# Side-chain replacements in a nanobody directed at the mini-circle protein

A helical tyrosine surrounded by glutamates was the most distinctive residue of the site examined on the mini-circle protein of Actinomycetes. Nearby loops added further acidic side chains, a valine and two arginines. Every structure and outcome described here was computed, and none was tested experimentally.

Target sequence: MTAHDPRRFGPMTAPERETLDHWVDFYRQSLLLKIDGLGPDQLCRRSVPPSTMSPIGLVRHLTEVEAYWLREVLLDEEQPDLYCTVTSREGDFDDVDPATAGADVERYRAELVATRAAQASWTDLDGPVRGLRRGETVNLRWILSHLIEEYARHLGHLDLLREAIDGRTGY

Starting nanobody (VHH, 117 residues): QLQLVESGGGLVQAGGSLRLSCTASGSVKAMGWFRQGPGKEREFVAVIRWSSGSTYYVDSVKGRFTISRDNAKNTLYLQMNSLKSEDTAVYYCAASYSYSQYRELYWGKGTRVTVSS

Predicted structure:
């Protein structure tokens, strides 16, 4: 199941909003590409000890990151518990299970439909968004910049995890 | 920085009741109670989501403890009824800026509850 790379470099001369949107989407596609071809046991493998990170743990984590920033903070929407709970506060990484790994990937895809819609609904980069981060105002520019940082850091982690699992590398 | 101030702890006989309070200095998305008994790790007791009022309890306190909040006073409550010696602990107020991400909890200093037999 070797997928071609569907990613495209975006316009390198675009205005700021289009550039930020493009980089976030580029990394969303990159996450899915970098887990492609891994079976359920491999998705759950903590292949770089002592870390508890696994490919599916990163998918679960980034699903929560998407929902938090682009729905809870951006739009002030109350979200249901996803993976992290009061009794399993790092449940995104700790509670991975081969039996549900496929469902975790599909949940990420479904969350992207919602977060892309939320992202598109907000045009102003500078004014405060509807919700708060840690009780403080934040704007869309900051949110998109942080999403780029969050994805870039974790995709670096994923590259090492993937290589340790089956030797596959790539941007 | 978010500050949480608990009150209401004390000594009570088994079968009795206490009401704990915790006031938050700023807006939060969820608040709850944890407790730490002698020689034990801190354990979850109850949580309430601030906007919706949705609650969740550990099984050992269901039917005996009620968590609630007063949005206007930014205050969390825990009504503890039918207290047992096993409920003896330091009770900690906890808060989160997120409805569903509990990695970063903010803690009060705790209030001691002692249940005598």
């Amino acid at each position: 199941m070797t997928a071609h790379d569907p990613r495209r470099f975006g316009p390198m001369t675009a205005p700021e909003r289009e550039t930020l949107d493009h980089w976030v989407d580029f990394y969303r596609q990159s996450l899915l590409l970098k887990i492609d071809g891994l079976g359920p046991d491999q998705l759950c493998r903590r292949s770089v000890p002592p870390s508890t990170m696994s490919p599916i743990g990163l998918v679960r984590h980034l699903t929560e990151v998407e929902a938090y920033w682009l729905r809870e903070v951006l739009l002030d929407e109350e979200q249901p518990d996803l993976y992290c709970t009061v009794t399993s506060r790092e449940g995104d990484f700790d509670d991975v299970d081969p039996a549900t790994a496929g469902a975790d990937v599909e949940r990420y895809r479904a969350e992207l439909v919602a977060t892309r819609a939320a992202q598109a609904s907000w045009t102003d980069l500078d004014g405060p968004v509807r919700g708060l981060r840690r009780g403080e105002t934040v704007n869309l520019r900051w949110i998109l910049s942080h999403l780029i940082e969050e994805y870039a850091r974790h995709l670096g982690h994923l590259d090492l995890l993937r290589e340790a699992i089956d030797g596959r590398t790539g941007y | 920085q978010l500050q949480l101030v608990e009150s209401g702890g004390g000594l009570v006989q088994a079968g009795g009741s206490l009401r704990l309070s915790c006031t938050a200095s700023g807006s939060v998305k969820a608040m709850g109670w944890f407790r730490q008994g002698p020689g034990k790790e801190r354990e979850f007791v109850a949580v309430i989501r601030w906007s919706s009022g949705s609650t969740y309890y550990v099984d050992s306190v269901k039917g005996r403890f009620t968590i609630s909040r007063d949005n206007a006073k930014n205050t969390l409550y825990l009504q503890m009824n039918s207290l047992k010696s096993e409920d003896t602990a330091v009770y900690y107020c906890a808060a989160s800026y997120s409805y569903s991400q509990y990695r970063e909890l903010y803690w009060g200093k705790g209030t001691r509850v002692t249940v005598s037999s």

Residues were numbered sequentially along each chain, without an antibody numbering scheme. Each mutant was built on, and compared with, the best design then available, termed the parent.

## 1. R49Y

The R49Y mutant's predicted affinity for the target decreased sharply. In the parent, R49 formed salt bridges with target loop residues E78 and D81 and a hydrogen bond to the backbone of target Q79. The mutant could not be placed reliably, probably because a neutral ring could not complement this acidic loop.

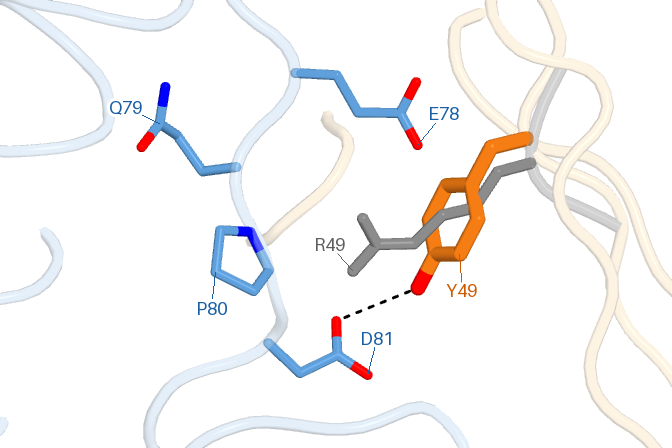
R49Y beside target E78, Q79 and D81, with the old side chain gray, the new one orange and target residues blue. Here and below, any dashes link polar atoms that lie close in one sampled model; the text goes by what most predictions agree on, which may be fewer bonds.

## 2. Y56F/Y99R/Y102R/L105D

Y56F/Y99R/Y102R/L105D was predicted to be highly unfavorable. The parent's Y56 lay against target V86, Y99 against target E72 and E78, Y102 along target C84 to V86, and L105 against target R89. No dependable complex emerged. Introducing charges at these packing positions may have been costly, but the effects could not be separated.

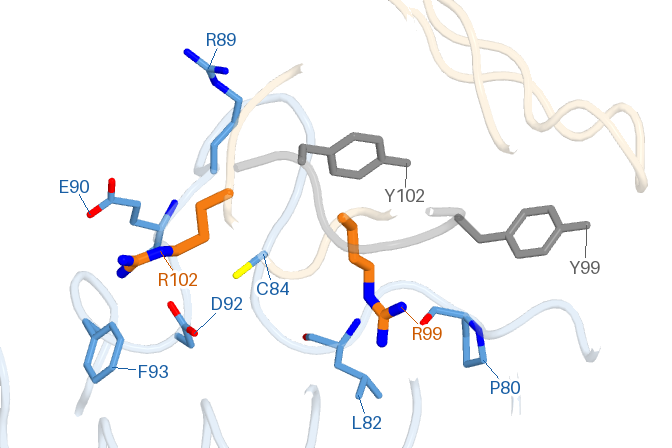
Y99R and Y102R, overlaid on the parent's pose, near target P80, L82, C84 and R89.

## 3. S100E

The S100E mutant was modelled to engage the target far less strongly than the parent did. Binder S100 had only grazed target E64, E72 and C84. The mutant's position was uncertain, but a carboxylate here would presumably have been repelled by those glutamates.

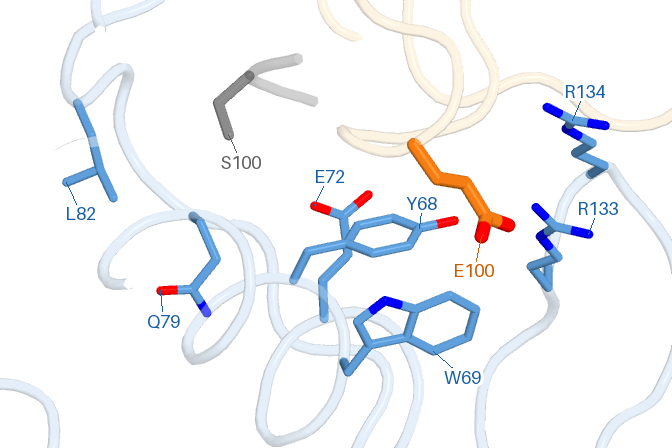
S100E, overlaid on the parent's pose, among target Y68, E72, Q79 and L82.

## 4. R49Y/S96V/Y97G/Q101K

The expected effect of R49Y/S96V/Y97G/Q101K was much weaker binding. In the parent, Y97 rested on target R134 and G135 and Q101 on target Y68, while S96 had no consistent partner. The mutant found no convincing orientation. R49Y alone had done likewise, so little could be inferred about its companions.

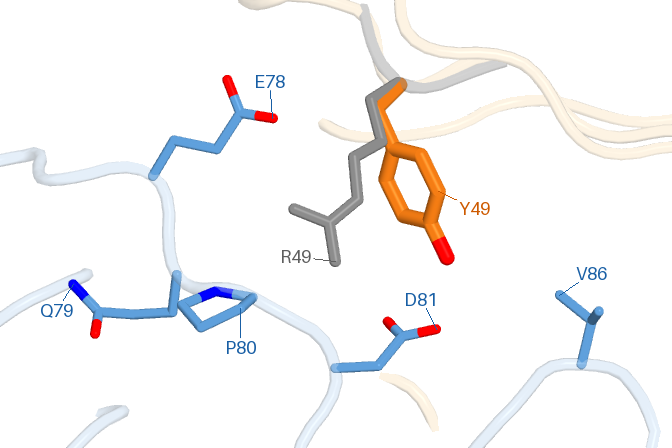
R49Y in the combined mutant, overlaid on the parent's pose, near target E78, Q79, D81 and V86.

## 5. R103G

The R103G mutant's computed affinity was roughly maintained, and the parent was kept. Binder R103 had contacted target E90 and formed a salt bridge with target D92, whereas glycine made a backbone hydrogen bond to target R89. Binder Q101 also left target Y68 for the C84 to V86 stretch, where binder Y102 lost some packing. These adjustments may have offset the missing salt bridge.

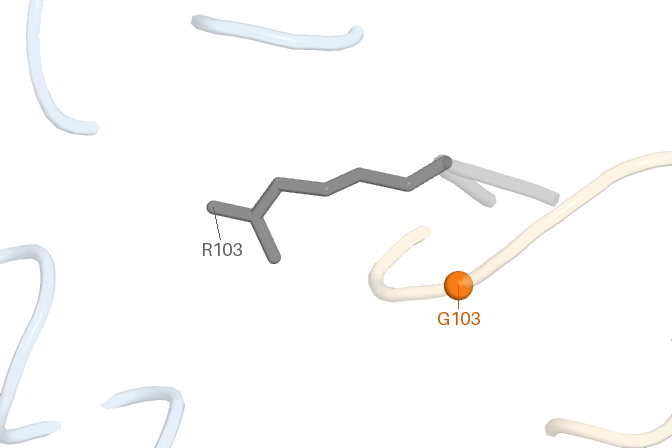
R103G, with the parent overlaid on the mutant's pose and no target residue near enough to draw.

## 6. S100V

S100V was predicted to be favorable for binding, and this mutant became the parent. Where serine had made only glancing contact, valine packed against target Y68 and Q79, and its backbone hydrogen-bonded to target E72. The backbone of binder R103 also gained a hydrogen bond to target R89. A compact, branched side chain probably filled space that serine had left empty, without bringing in negative charge.

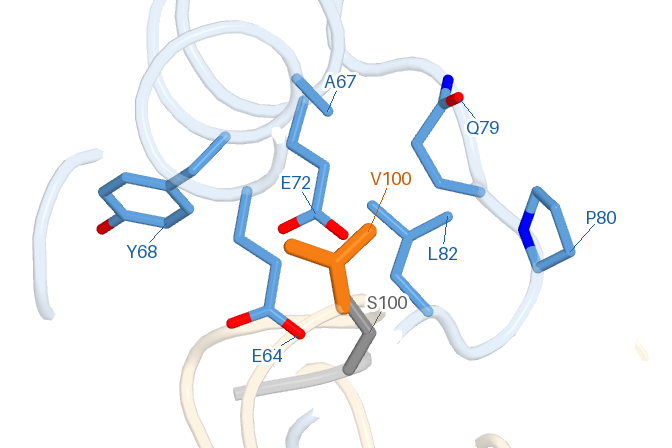
S100V among target E64, Y68, E72, Q79 and L82.

## 7. K29D

The K29D mutant was predicted to engage the target much less strongly than the parent did. Binder K29 had formed a salt bridge with target D76, and no reliable complex was obtained after the charge reversal. An attraction had most likely become a repulsion.

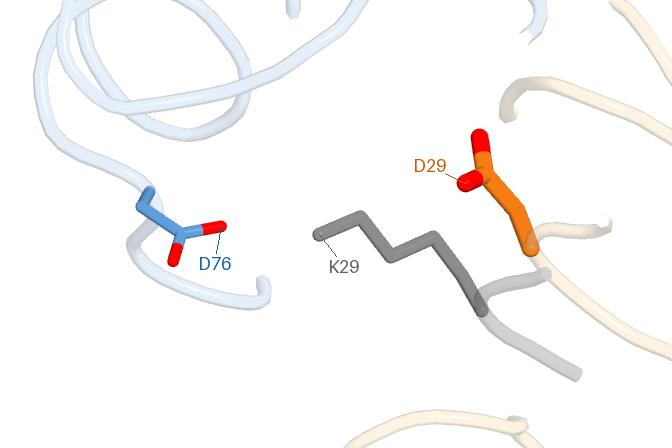
K29D opposite target D76.

## 8. E104D

With E104D, binding was expected to become neither stronger nor weaker, and the parent was retained. The shorter aspartate preserved the salt bridge to target R134, although binder Y97 lost contact with target G135. Side-chain length apparently mattered little here.

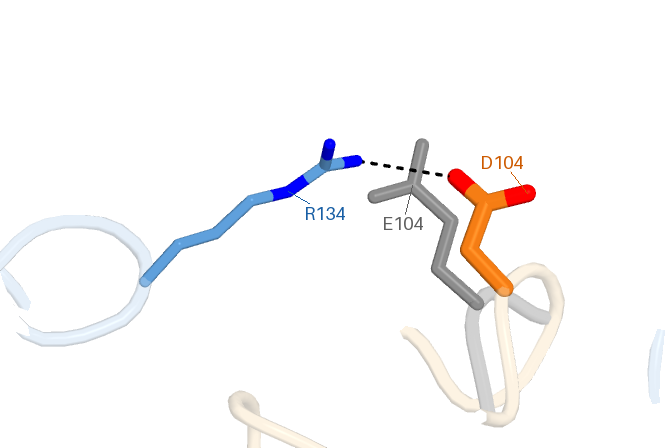
E104D next to target R134.

## 9. S98N

The S98N mutant's modelled affinity decreased. Asparagine still lay against target Y68 but lacked serine's hydrogen bond to target E72, and the backbone of binder R103 lost its bond to target R89. The larger amide may have fitted poorly against the helix and disturbed the binder's loop.

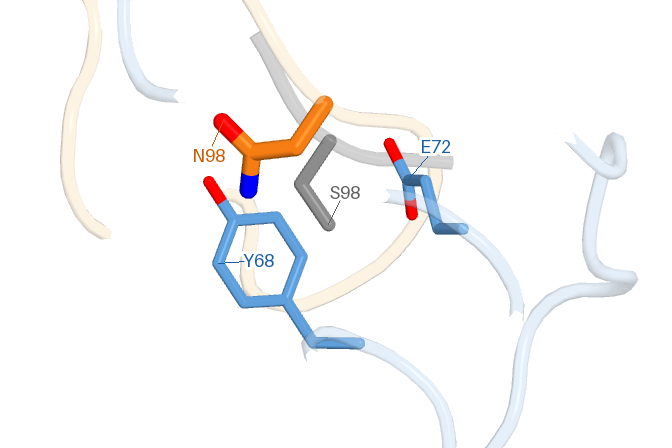
S98N beside target Y68 and E72.

## 10. R49Y

R49Y, now in the V100 background, was computed to be strongly unfavorable. It removed the arginine that paired with target E78 and D81 and bonded to the target's Q79 backbone, and again no trustworthy pose resulted. Improved packing at binder position 100 evidently did not compensate.

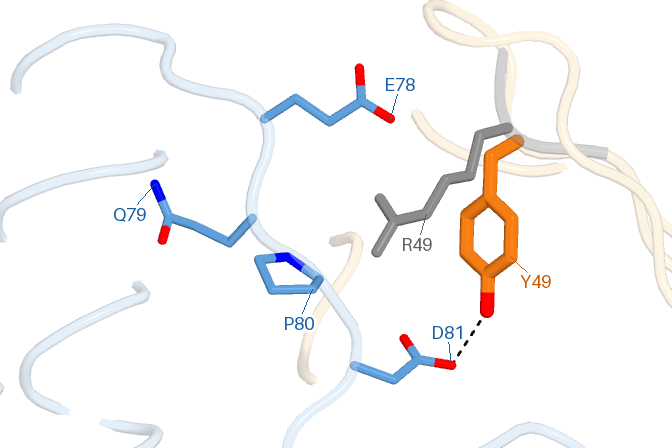
R49Y alongside target E78, Q79, P80 and D81.

## 11. R49G

In the prediction, the R49G mutant engaged the target far less strongly than the parent did. Glycine offered no side chain to target E78, Q79 or D81, and the complex was ill defined. Since a tiny residue fared as badly as a bulky one, loss of positive charge seemed a better explanation than crowding.

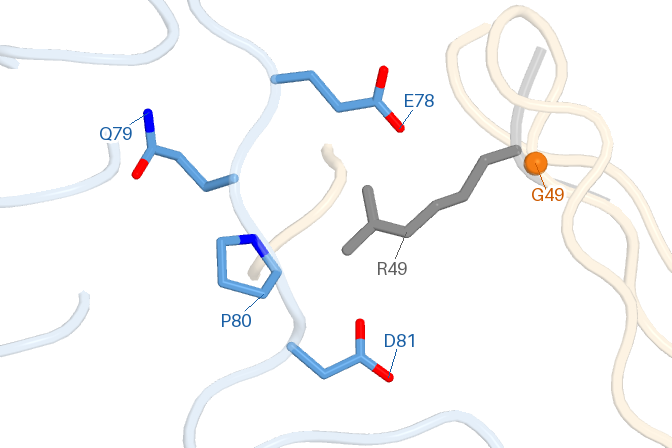
R49G facing target E78, Q79 and D81.

## 12. Y97E

The predicted effect of Y97E was that binding became much weaker. Tyrosine had covered target R134 and G135. Glutamate still touched R134 but formed no salt bridge, while binder S52 gained a backbone hydrogen bond to target E78. These small changes did not explain so large a loss, although added negative charge may have been unwelcome at a mostly acidic site.

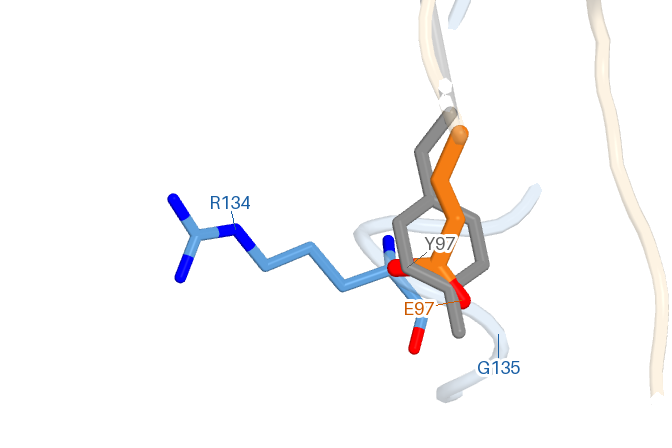
Y97E against target R134 and G135.

## 13. A30Q/R49K/Y97L/Y102V

The predicted affinity of the A30Q/R49K/Y97L/Y102V mutant increased, and all four replacements were carried forward. Binder K49 kept the salt bridge to target D81 and the hydrogen bond to the target's Q79 backbone, but only packed against target E78. Binder L97 stayed on target R134 without reaching G135. Binder V102 contacted target C84 as well as T85 and V86, and binder Q30 merely brushed V86.

Elsewhere, binder F34 met target V86, the binder's S52 backbone bonded to target E78, and binder V100 exchanged target Q79 for E64. No single replacement could be credited, but the tolerance of lysine agreed with a need for positive charge at position 49.

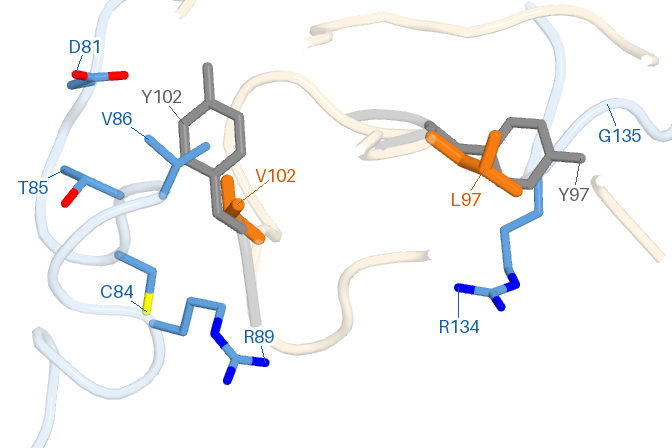
Y102V and Y97L with target C84, T85, V86 and R134.

## 14. V100T

V100T had no appreciable effect on predicted binding, so valine stayed. Threonine gave up packing against target E64, Y68 and L82, but touched target Q79 and added a side-chain hydrogen bond to target E72 alongside the backbone one. Binder V102 lost contact with target V86. Threonine, similar to valine in shape, seemed to trade nonpolar contact for polar contact about evenly.

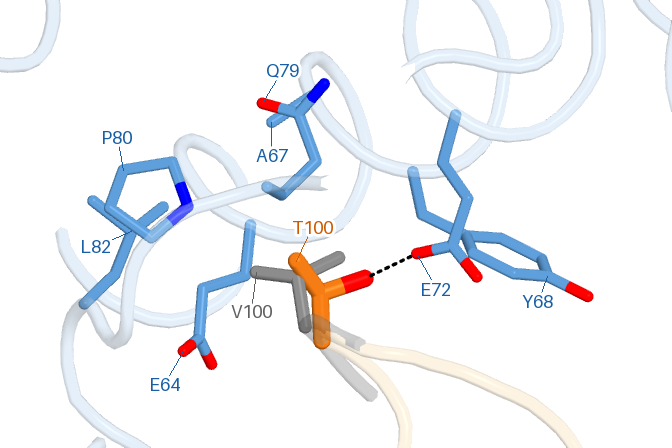
V100T surrounded by target E64, Y68, E72, Q79 and L82.

## 15. E104D

In this background, the E104D mutant was modelled to engage the target about as strongly as the parent did, and it was not adopted. This time aspartate lost the salt bridge to target R134 and only skimmed target R89. Binder R103 gained a salt bridge to target E90, and packing shifted around binder V100 and V102. The pairing with R134 therefore appeared dispensable.

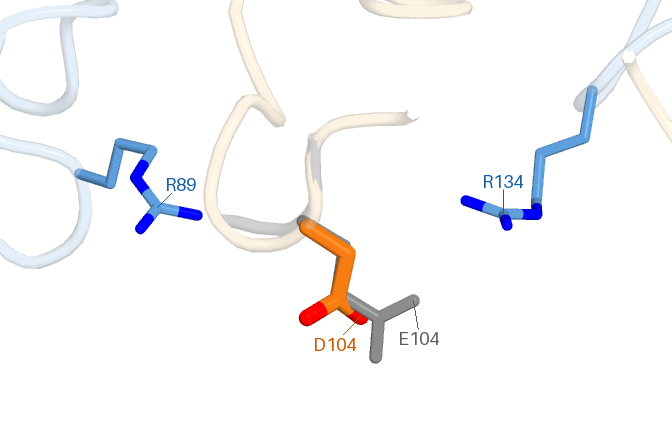
E104D with target R89 and R134.

## 16. Y99K

Y99K was expected to make binding far weaker. Lysine kept tyrosine's contacts with target E72 and E78, lost that with target Q79, and formed a salt bridge and a hydrogen bond with target D76. However, binder K29 lost its own bridge to D76, binder K49 its bond to the Q79 backbone, and binder F34 its contact with target V86. The new lysine may have competed with K29 while sacrificing the ring's broad packing surface.

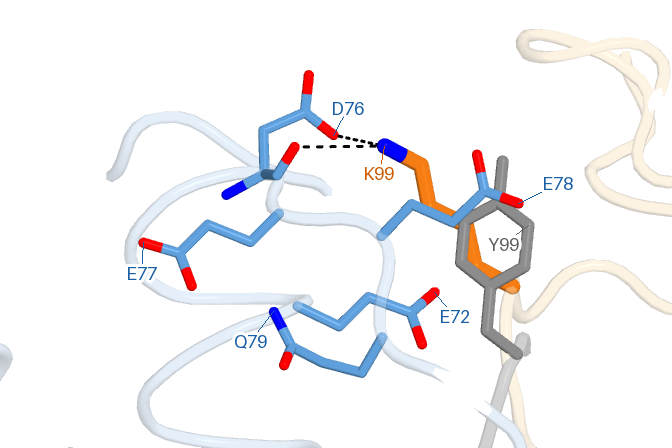
Y99K near target E72, D76, E78 and Q79.

## 17. Q101R

The Q101R mutant's computed affinity increased, and the replacement was kept. Like glutamine, arginine lay against target Y68, but it also formed a salt bridge with target E150, and its backbone hydrogen-bonded to target E64. Binder V102 gained a main-chain hydrogen bond with target C84, and binder V100 regained target Q79. The long cationic side chain probably suited this acidic helical surface, and the gains apparently outweighed the lost contacts of binder F34 with target V86 and binder S98 with target E72.

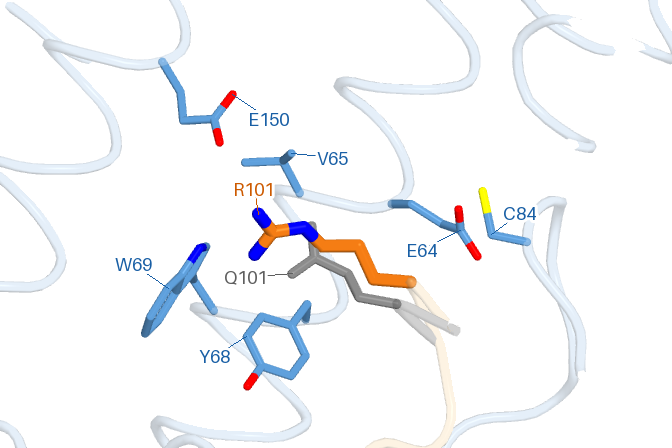
Q101R among target E64, Y68, C84 and E150.

## The final design and the preferences of the site

The best design was A30Q/R49K/Y97L/S100V/Q101R/Y102V. It was predicted to bind far better than the starting nanobody, through a confidently modelled interface.

Final sequence: QLQLVESGGGLVQAGGSLRLSCTASGSVKQMGWFRQGPGKEREFVAVIKWSSGSTYYVDSVKGRFTISRDNAKNTLYLQMNSLKSEDTAVYYCAASLSYVRVRELYWGKGTRVTVSS

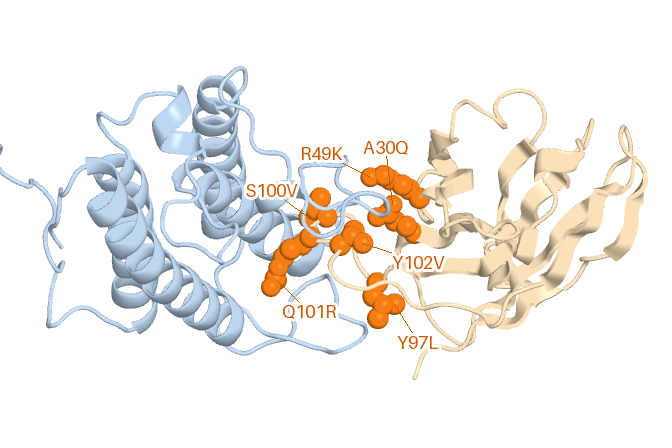
The whole final complex, with the target pale blue, the binder pale orange and side chains that differ from the start as orange spheres.

The predictions favored positive charges placed opposite particular target carboxylates: lysine at binder position 29 for D76, lysine or arginine at 49 for D81, and arginine at 101 for E150. Around target Y68 and E72, they favored serine at binder position 98, tyrosine at 99 and a small, branched, uncharged residue, valine or threonine, at 100. Binder F44, V47 and V102 supplied nonpolar packing around target V86, while binder L97 and L105 lay against target R134 and R89, although these contributions were not isolated. Binder positions 103 and 104 tolerated the replacements tried.

The predictions disfavored acidic residues at binder positions 29, 97 and 100, loss of the cation at 49, and asparagine at 98. They also disfavored lysine at 99, so even on this acidic surface, added positive charge was expected to help only where it suited the existing contacts.